The target is a carrier domain-containing protein from Streptomyces, possibly a single domain of it.

Target sequence: MNTPEPAPSDTELRSWLRARVAHYAQLDAAAIDTTATLTTYGLDSVYALILCGDIEDHLGLALEPTVAWDHPTIDALAGHLEETLAQTSPSGESR

Starting nanobody (VHH), numbered sequentially along the chain: DVQLQASGGGSVQAGGSLRLSCVASQNLDYRFYLGWYRQVPGSQRERVALIYKSYIDYAGSVEGRFTISRDNAKNSIYLQMNNLKPEDSAVYYCRAARYDDYWGQGTQVTVSS

Folding the sequences together gives this model.
């Protein structure tokens, strides 16, 4: 494919992350506050690692496995992922 | 429903080696988190090693001495323990997690000086 893959929209990414967190926490997605830490919902370090793997599969990224620890809210994690996706853009500069 | 059967524990002198095995009753694909944990009486269970997809990590106290591995064809998880020390004595538990969380029954490792 000669064109770059489009990045997911900010709303789509946050909605997807809410759904995954809700799934692991056994809650409705509407109950998930994107500003709360993941541990608020009872997700331990194992499920943070599993979430990282789900994100890699969903976005086609290679991520540090600690990414959900380093960015422990959906908003922080989404922001980091958006930045990572932008860095894989064809317009990136060598440094 | 996944059942995990841990084995391979025993008594060994300091500096010796043991290989722990954990056999699952069903296939564990690459999306399963796999870990080995240990516990001495009166203490919290601590993670010793993990493997998830291509990521592997170890507790600092065992790094360089222990190796976690998996054999998907045999539905098995292994912990190779080399250069064992008396402080490695514990009950060792395997863990497999994805949507649900599964634990083996434990296998005793005793290291004598």
């Amino acid at each position: 494919m000669n064109t770059p893959e489009p990045a997911p929209s900010d709303t789509e990414l946050r909605s997807w992350l809410r759904a995954r967190v809700a799934h692991y926490a056994q809650l409705d997605a509407a109950a998930i506050d994107t500003t709360a830490t993941l541990t608020t919902y009872g997700l331990d370090s194992v499920y943070a690692l599993i979430l990282c793997g789900d994100i890699e599969d969903h976005l086609g990224l290679a991520l540090e496995p600690t990414v959900a620890w380093d960015h422990p809210t959906i908003d922080a994690l989404a922001g980091h992922l958006e930045e990572t996706l932008a860095q894989t853009s064809p317009s990136g500069e060598s440094r | 429903d996944v059942q995990l059967q841990a084995s391979g524990g025993g008594s060994v002198q300091a500096g010796g080696s043991l290989r722990l095995s954990c056999v699952a009753s069903q296939n564990l694909d690459y999306r399963f988190y796999l870990g080995w944990y240990r516990q001495v009486p009166g203490s919290q269970r601590e993670r010793v090693a993990l493997i998830y997809k291509s990521y592997i990590d170890y507790a600092g106290s065992v790094e360089g001495r222990f190796t976690i591995s998996r054999d998907n064809a045999k539905n098995s998880i292994y912990l190779q323990m080399n250069n064992l020390k008396p402080e490695d004595s514990a009950v060792y538990y395997c863990r497999a997690a994805r949507y649900d969380d599964y634990w083996g029954q434990g296998t005793q490792v005793t290291v004598s000086s």

All structures and binding outcomes described here are computed, not measured.

## Mutant 1: R98N, D100S

The R98N and D100S replacements are predicted to reduce affinity for the target. In the starting design, the first incumbent, CDR3 residue R98 forms a backbone hydrogen bond with target Y47, which binder D100 only grazes. The mutant cannot be placed reliably on the target, so its contacts offer no explanation.

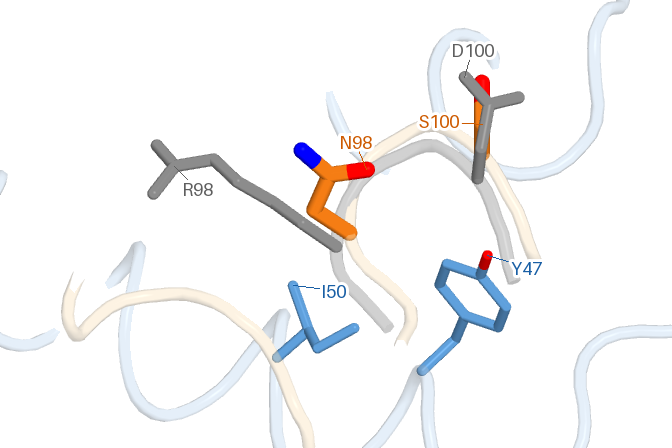
R98N and D100S near target Y47 and I50, with old side chains in gray, new ones in orange and target residues in blue. Only one of the repeated predictions is pictured each time, with dashes for its possible hydrogen bonds; the discussion ignores those that don't recur across predictions.

## Mutant 2: R31H, R98I

R31H with R98I is a predicted loss for binding. In the incumbent, R31 of CDR1 forms a salt bridge with target D57, which a shorter, mostly uncharged histidine is unlikely to reproduce. The mutant's binding mode is uncertain, however, and R98I may also contribute.

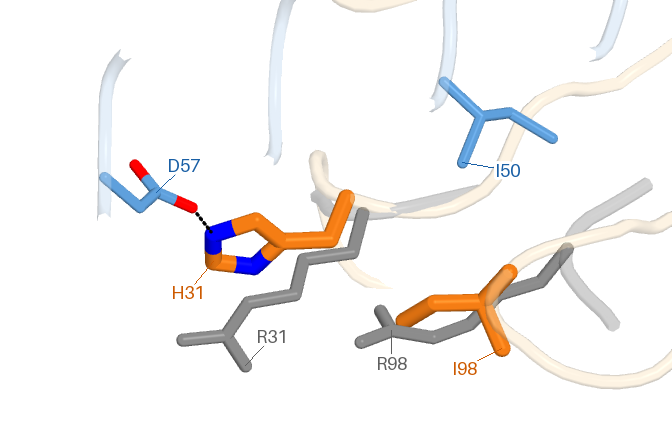
R98I and R31H with target I50 and D57.

## Mutant 3: K53S, R95W

If the binder carries K53S and R95W, it is expected to bind far less strongly. K53 in CDR2 forms a salt bridge with target D57 and a hydrogen bond to the backbone of target G53. R95 in CDR3 pairs with target D44 and rests against V46. No dependable complex emerges, but removing positive charge opposite both aspartates is a plausible cause.

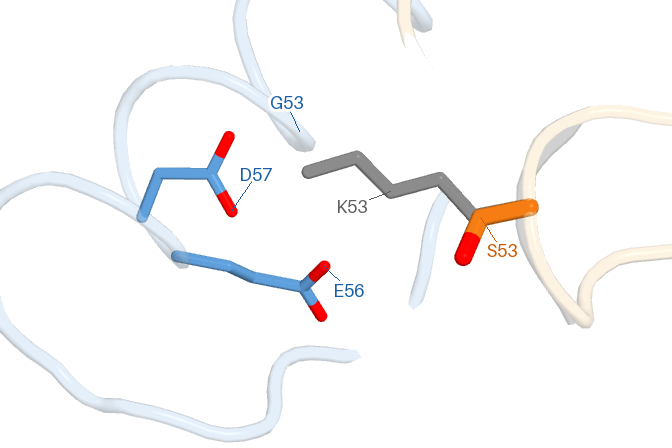
K53S overlaid on the incumbent's pose, beside target G53, E56 and D57.

## Mutant 4: K53H

The K53H replacement reduces predicted affinity. Histidine lacks the reach and steady positive charge with which lysine engages target G53 and D57. Although the new geometry is unresolved, this single change suggests that binder position 53 needs a long, basic side chain.

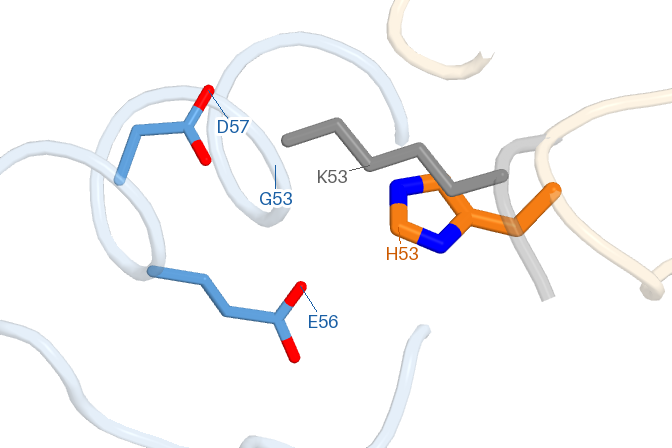
K53H with target G53, E56 and D57.

## Mutant 5: Y55I, Y99F

Y55I with Y99F is a large loss for modelled binding. Y55 in CDR2 lies against target L49 and P65. Y99 in CDR3 hydrogen-bonds to target R20, leans on H23 and Y24, and makes a backbone hydrogen bond to Y47. Phenylalanine has no hydroxyl to offer target R20, and isoleucine presents less surface than a ring. The mutant has no reliable placement, and the two effects cannot be separated.

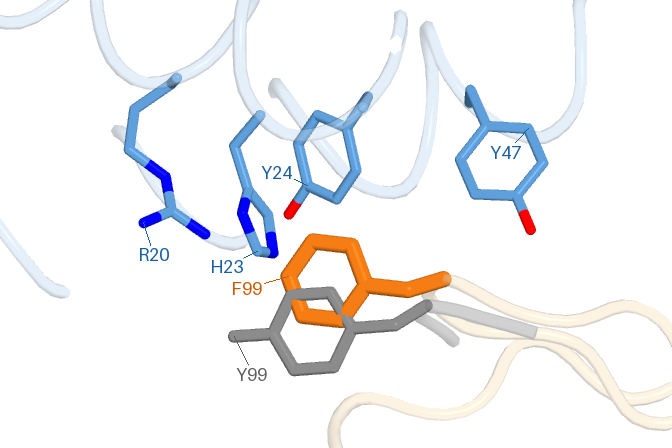
Y99F overlaid on the incumbent's pose, with target R20, H23, Y24 and Y47.

## Mutant 6: Y33I, Y52R

With Y33I and Y52R, the binder is expected to bind less strongly. Y33 in CDR1 covers target V46, L49 and I50, while Y52 in CDR2 covers target L49, I50 and G53. Broad rings suit this nonpolar helical face. A smaller residue and a charged one probably cover it less well, though the model gives no trustworthy arrangement.

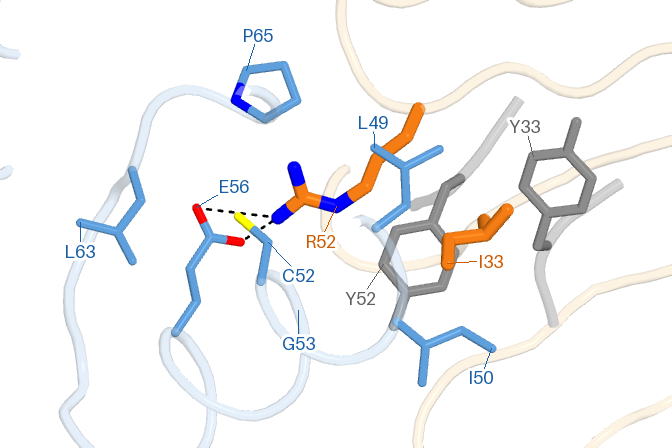
Y52R and Y33I with target residues including L49, I50, G53 and E56.

## Mutant 7: R98V

The R98V replacement lowers computed affinity. The incumbent's hydrogen bond from this position to target Y47 involves backbone, so its contacts do not readily explain the loss, and the mutant's are undetermined. One possibility is that β-branched valine disfavors the required CDR3 conformation.

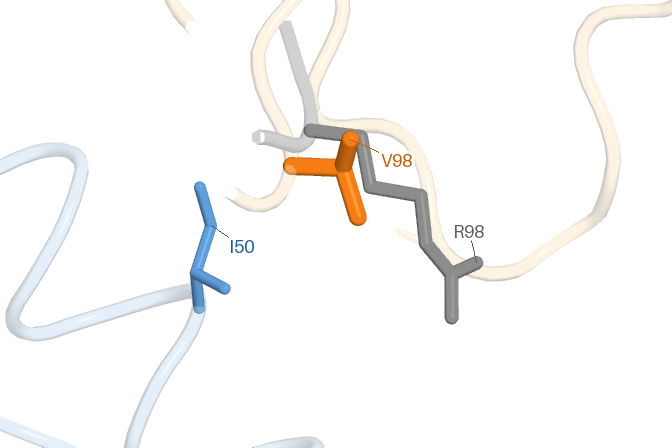
R98V beside target I50.

## Mutant 8: Y55V, Y99D

Y55V with Y99D is a predicted loss for binding. Valine may fall short of target L49 and P65. Aspartate could complement target R20, but gives up the ring that meets target H23 and Y24. Without a well-defined complex, both explanations remain tentative.

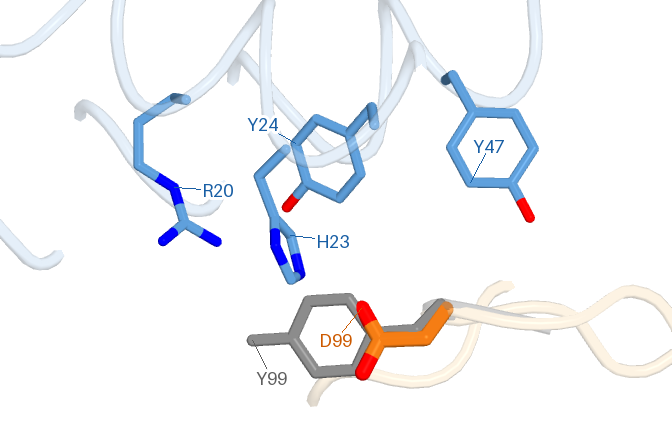
Y99D superimposed on the incumbent's pose, with target R20, H23, Y24 and Y47.

## Mutant 9: Y52F, Y99E

If edited by Y52F and Y99E, the binder is expected to bind about as strongly as before. Binder F52 keeps the contacts with target L49, I50 and G53, suggesting that the hydroxyl is dispensable. Binder E99 exchanges the tyrosine's interactions for a salt bridge with target R20 and a hydrogen bond to H23, apparently an even trade. The starting design remains the incumbent.

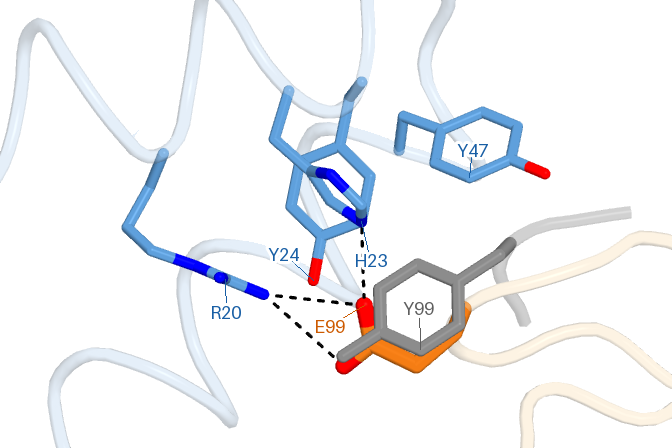
Y99E with target R20, H23, Y24 and Y47.

## Mutant 10: Y55L, R95I

The Y55L and R95I replacements reduce predicted affinity. Both new residues could in principle meet the nonpolar target surface at L49, P65 and V46, but isoleucine cannot replace the salt bridge from binder R95 to target D44. The mutant finds no convincing fit, and either replacement may be responsible.

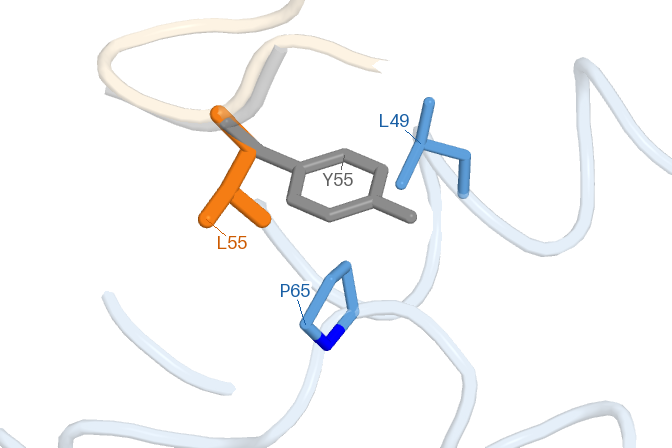
Y55L overlaid on the incumbent's pose, beside target L49 and P65.

## Mutant 11: Y33K, D100T

Y33K with D100T is a large computed loss for binding. Lysine puts a charge where binder Y33 covers target V46, L49 and I50, and burying an unpaired charge is generally costly. That seems a likelier cause than altering the marginal contact of binder D100 with target Y47, but the replacements are not tested separately and the complex is unresolved.

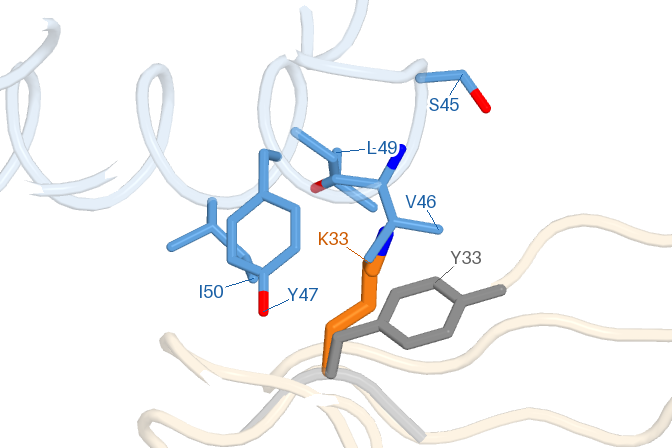
Y33K superimposed on the incumbent's pose, with target S45, V46, Y47, L49 and I50.

## Mutant 12: Y52K, Y99W

With Y52K and Y99W, the binder is predicted to bind far less strongly. As in mutant 6, a charged residue replaces the ring over target L49 and I50. Tryptophan may also be too bulky for the site by target R20, H23 and Y24. The modelled placement is too uncertain to distinguish these possibilities.

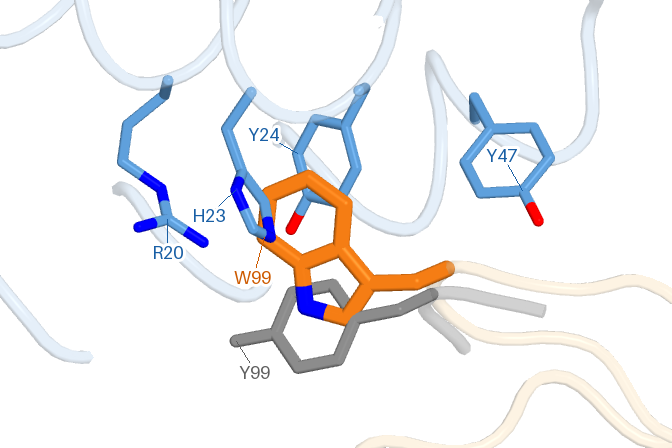
Y99W overlaid on the incumbent's pose, with target R20, H23, Y24 and Y47.

## Mutant 13: Y33W, R95L

The Y33W and R95L replacements sharply reduce predicted affinity. Both original residues touch target V46. The larger indole may crowd that surface, while leucine cannot pair with target D44. No reliable structure is available to support either inference.

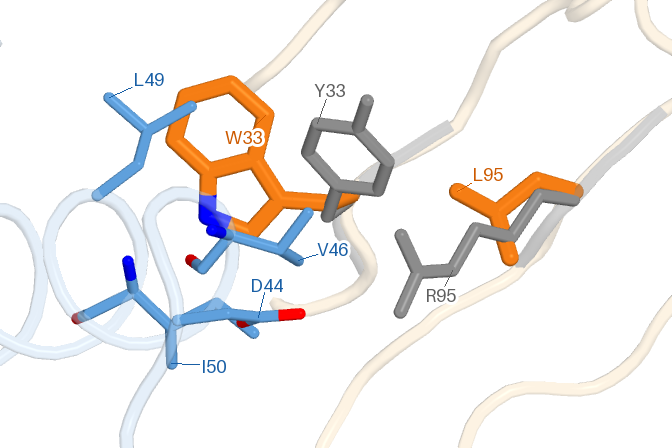
Y33W and R95L laid onto the incumbent's pose, with target D44, V46, L49 and I50.

## Mutant 14: K53R, Y55R

K53R with Y55R is a predicted gain for binding, and this mutant becomes the incumbent. Binder R53 retains the salt bridge with target D57 and the hydrogen bond to the G53 backbone, and now also lies against that glycine. Its flat guanidinium group plausibly suits the helix surface that glycine leaves exposed. Binder R55 keeps contact with target L49 but not P65.

Elsewhere, binder Y30 gains a hydrogen bond to target D57, and binder Y33 loses contact with target L49. The benefit cannot be assigned to either replacement alone.

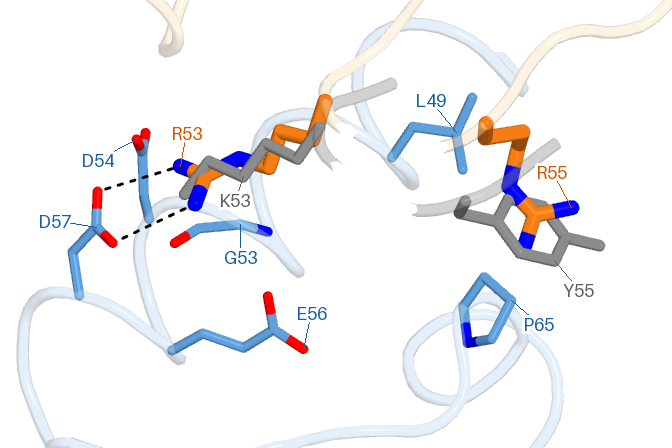
K53R and Y55R with target L49, G53, D54, E56, D57 and P65.

## Mutant 15: R31P, Y52L

If R31P and Y52L are added to the new incumbent, it is expected to bind far less strongly. Binder R31 now only brushes target D57, so that contact hardly accounts for the loss. Proline may instead distort CDR1, or leucine may cover target L49, I50 and G53 less well than a ring. The mutant's own contacts are uncertain, and neither replacement is kept.

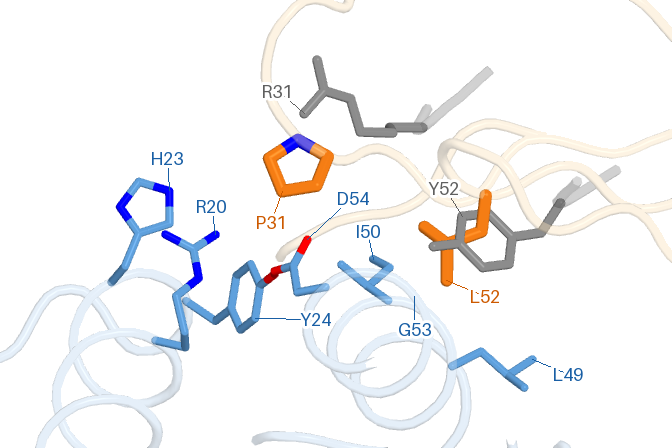
Y52L and R31P with target residues including L49, I50, G53 and D54.

## Mutant 16: R98Y

The R98Y replacement enhances predicted affinity and is carried forward. In the incumbent, R98 makes only glancing contact with target Y24, Y47 and I50. Binder Y98 forms a backbone hydrogen bond to target Y47, settles against I50 and D54, and hydrogen-bonds to D54. Binder Y33 also regains target L49, and binder R53 adds a salt bridge with target D54.

Tyrosine appears to suit this boundary between nonpolar and acidic surface by offering both a ring and a distal hydroxyl. Asparagine, isoleucine and valine, tried on the starting design, lack that combination.

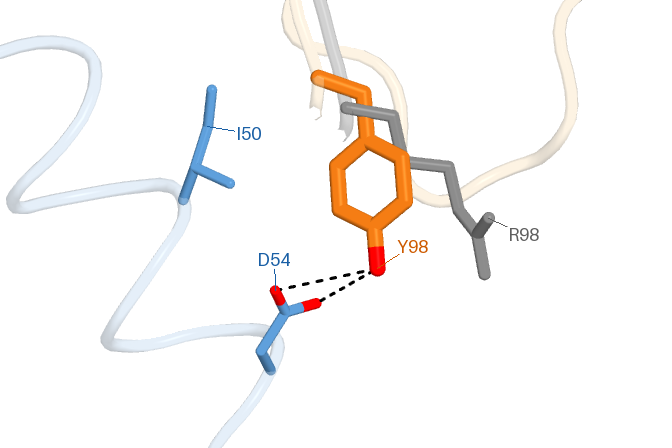
R98Y with target I50 and D54.

## Mutant 17: Y52F, Y99E

Y52F with Y99E is a predicted gain for binding on this incumbent, and both are retained. Binder F52 preserves the contacts with target L49, I50 and G53. Whereas binder Y99 hydrogen-bonds to target R20 and lies against R20, H23 and Y24, E99 rests only on H23. Target D54 also loses its salt bridge with binder R53 and its packing against binder Y98.

These contacts do not explain the improvement. The same pair is roughly neutral in mutant 9, so its effect appears to depend on the replacements acquired since.

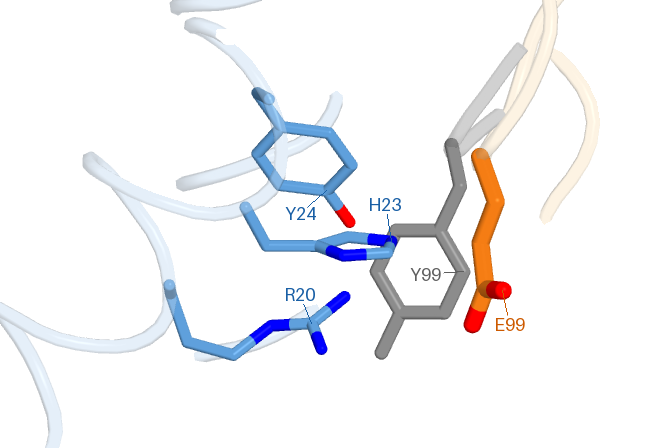
Y99E with target R20, H23 and Y24.

## Final design and target preferences

The best design is mutant 17, which carries Y52F, K53R, Y55R, R98Y and Y99E. It is predicted to bind far better than the starting design, with moderate confidence in the modelled interface.

Final sequence: DVQLQASGGGSVQAGGSLRLSCVASQNLDYRFYLGWYRQVPGSQRERVALIFRSRIDYAGSVEGRFTISRDNAKNSIYLQMNNLKPEDSAVYYCRAAYEDDYWGQGTQVTVSS

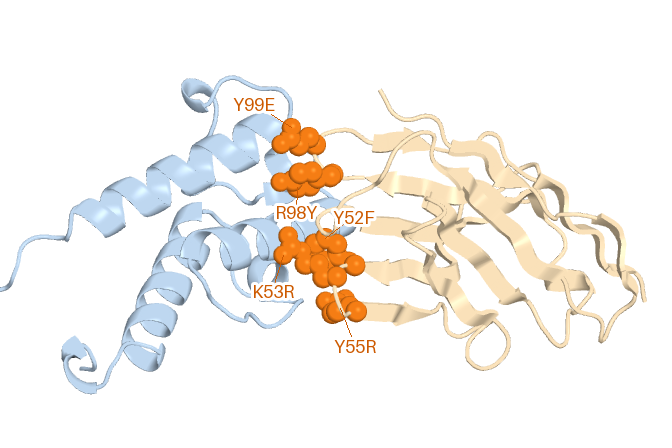
The final complex, with the target in pale blue, the binder in pale orange and side chains that differ from the start as orange spheres.

The predictions favor aromatic cover over the target's nonpolar face at V46, L49 and I50. On the binder, this means tyrosine at 33, phenylalanine or tyrosine at 52, and tyrosine at 98, which also reaches target D54. At the acidic edge, they favor a long, basic residue at binder position 53, which engages target D57 alongside binder Y30.

Arginine is the favored residue at binder position 95, where it still meets target V46, although the initial salt bridge to D44 is absent from the final model. Binder position 55 accepts arginine, which ends up against target P65, and position 99 accepts glutamate beside target H23. All three positions are tested only in paired replacements.

The predictions disfavor histidine at binder position 53 and valine at 98. Less directly, the paired mutants argue against positive charge or loss of the ring at 33 and 52, hydrophobic replacements at 95, aliphatic residues at 55 and proline at 31.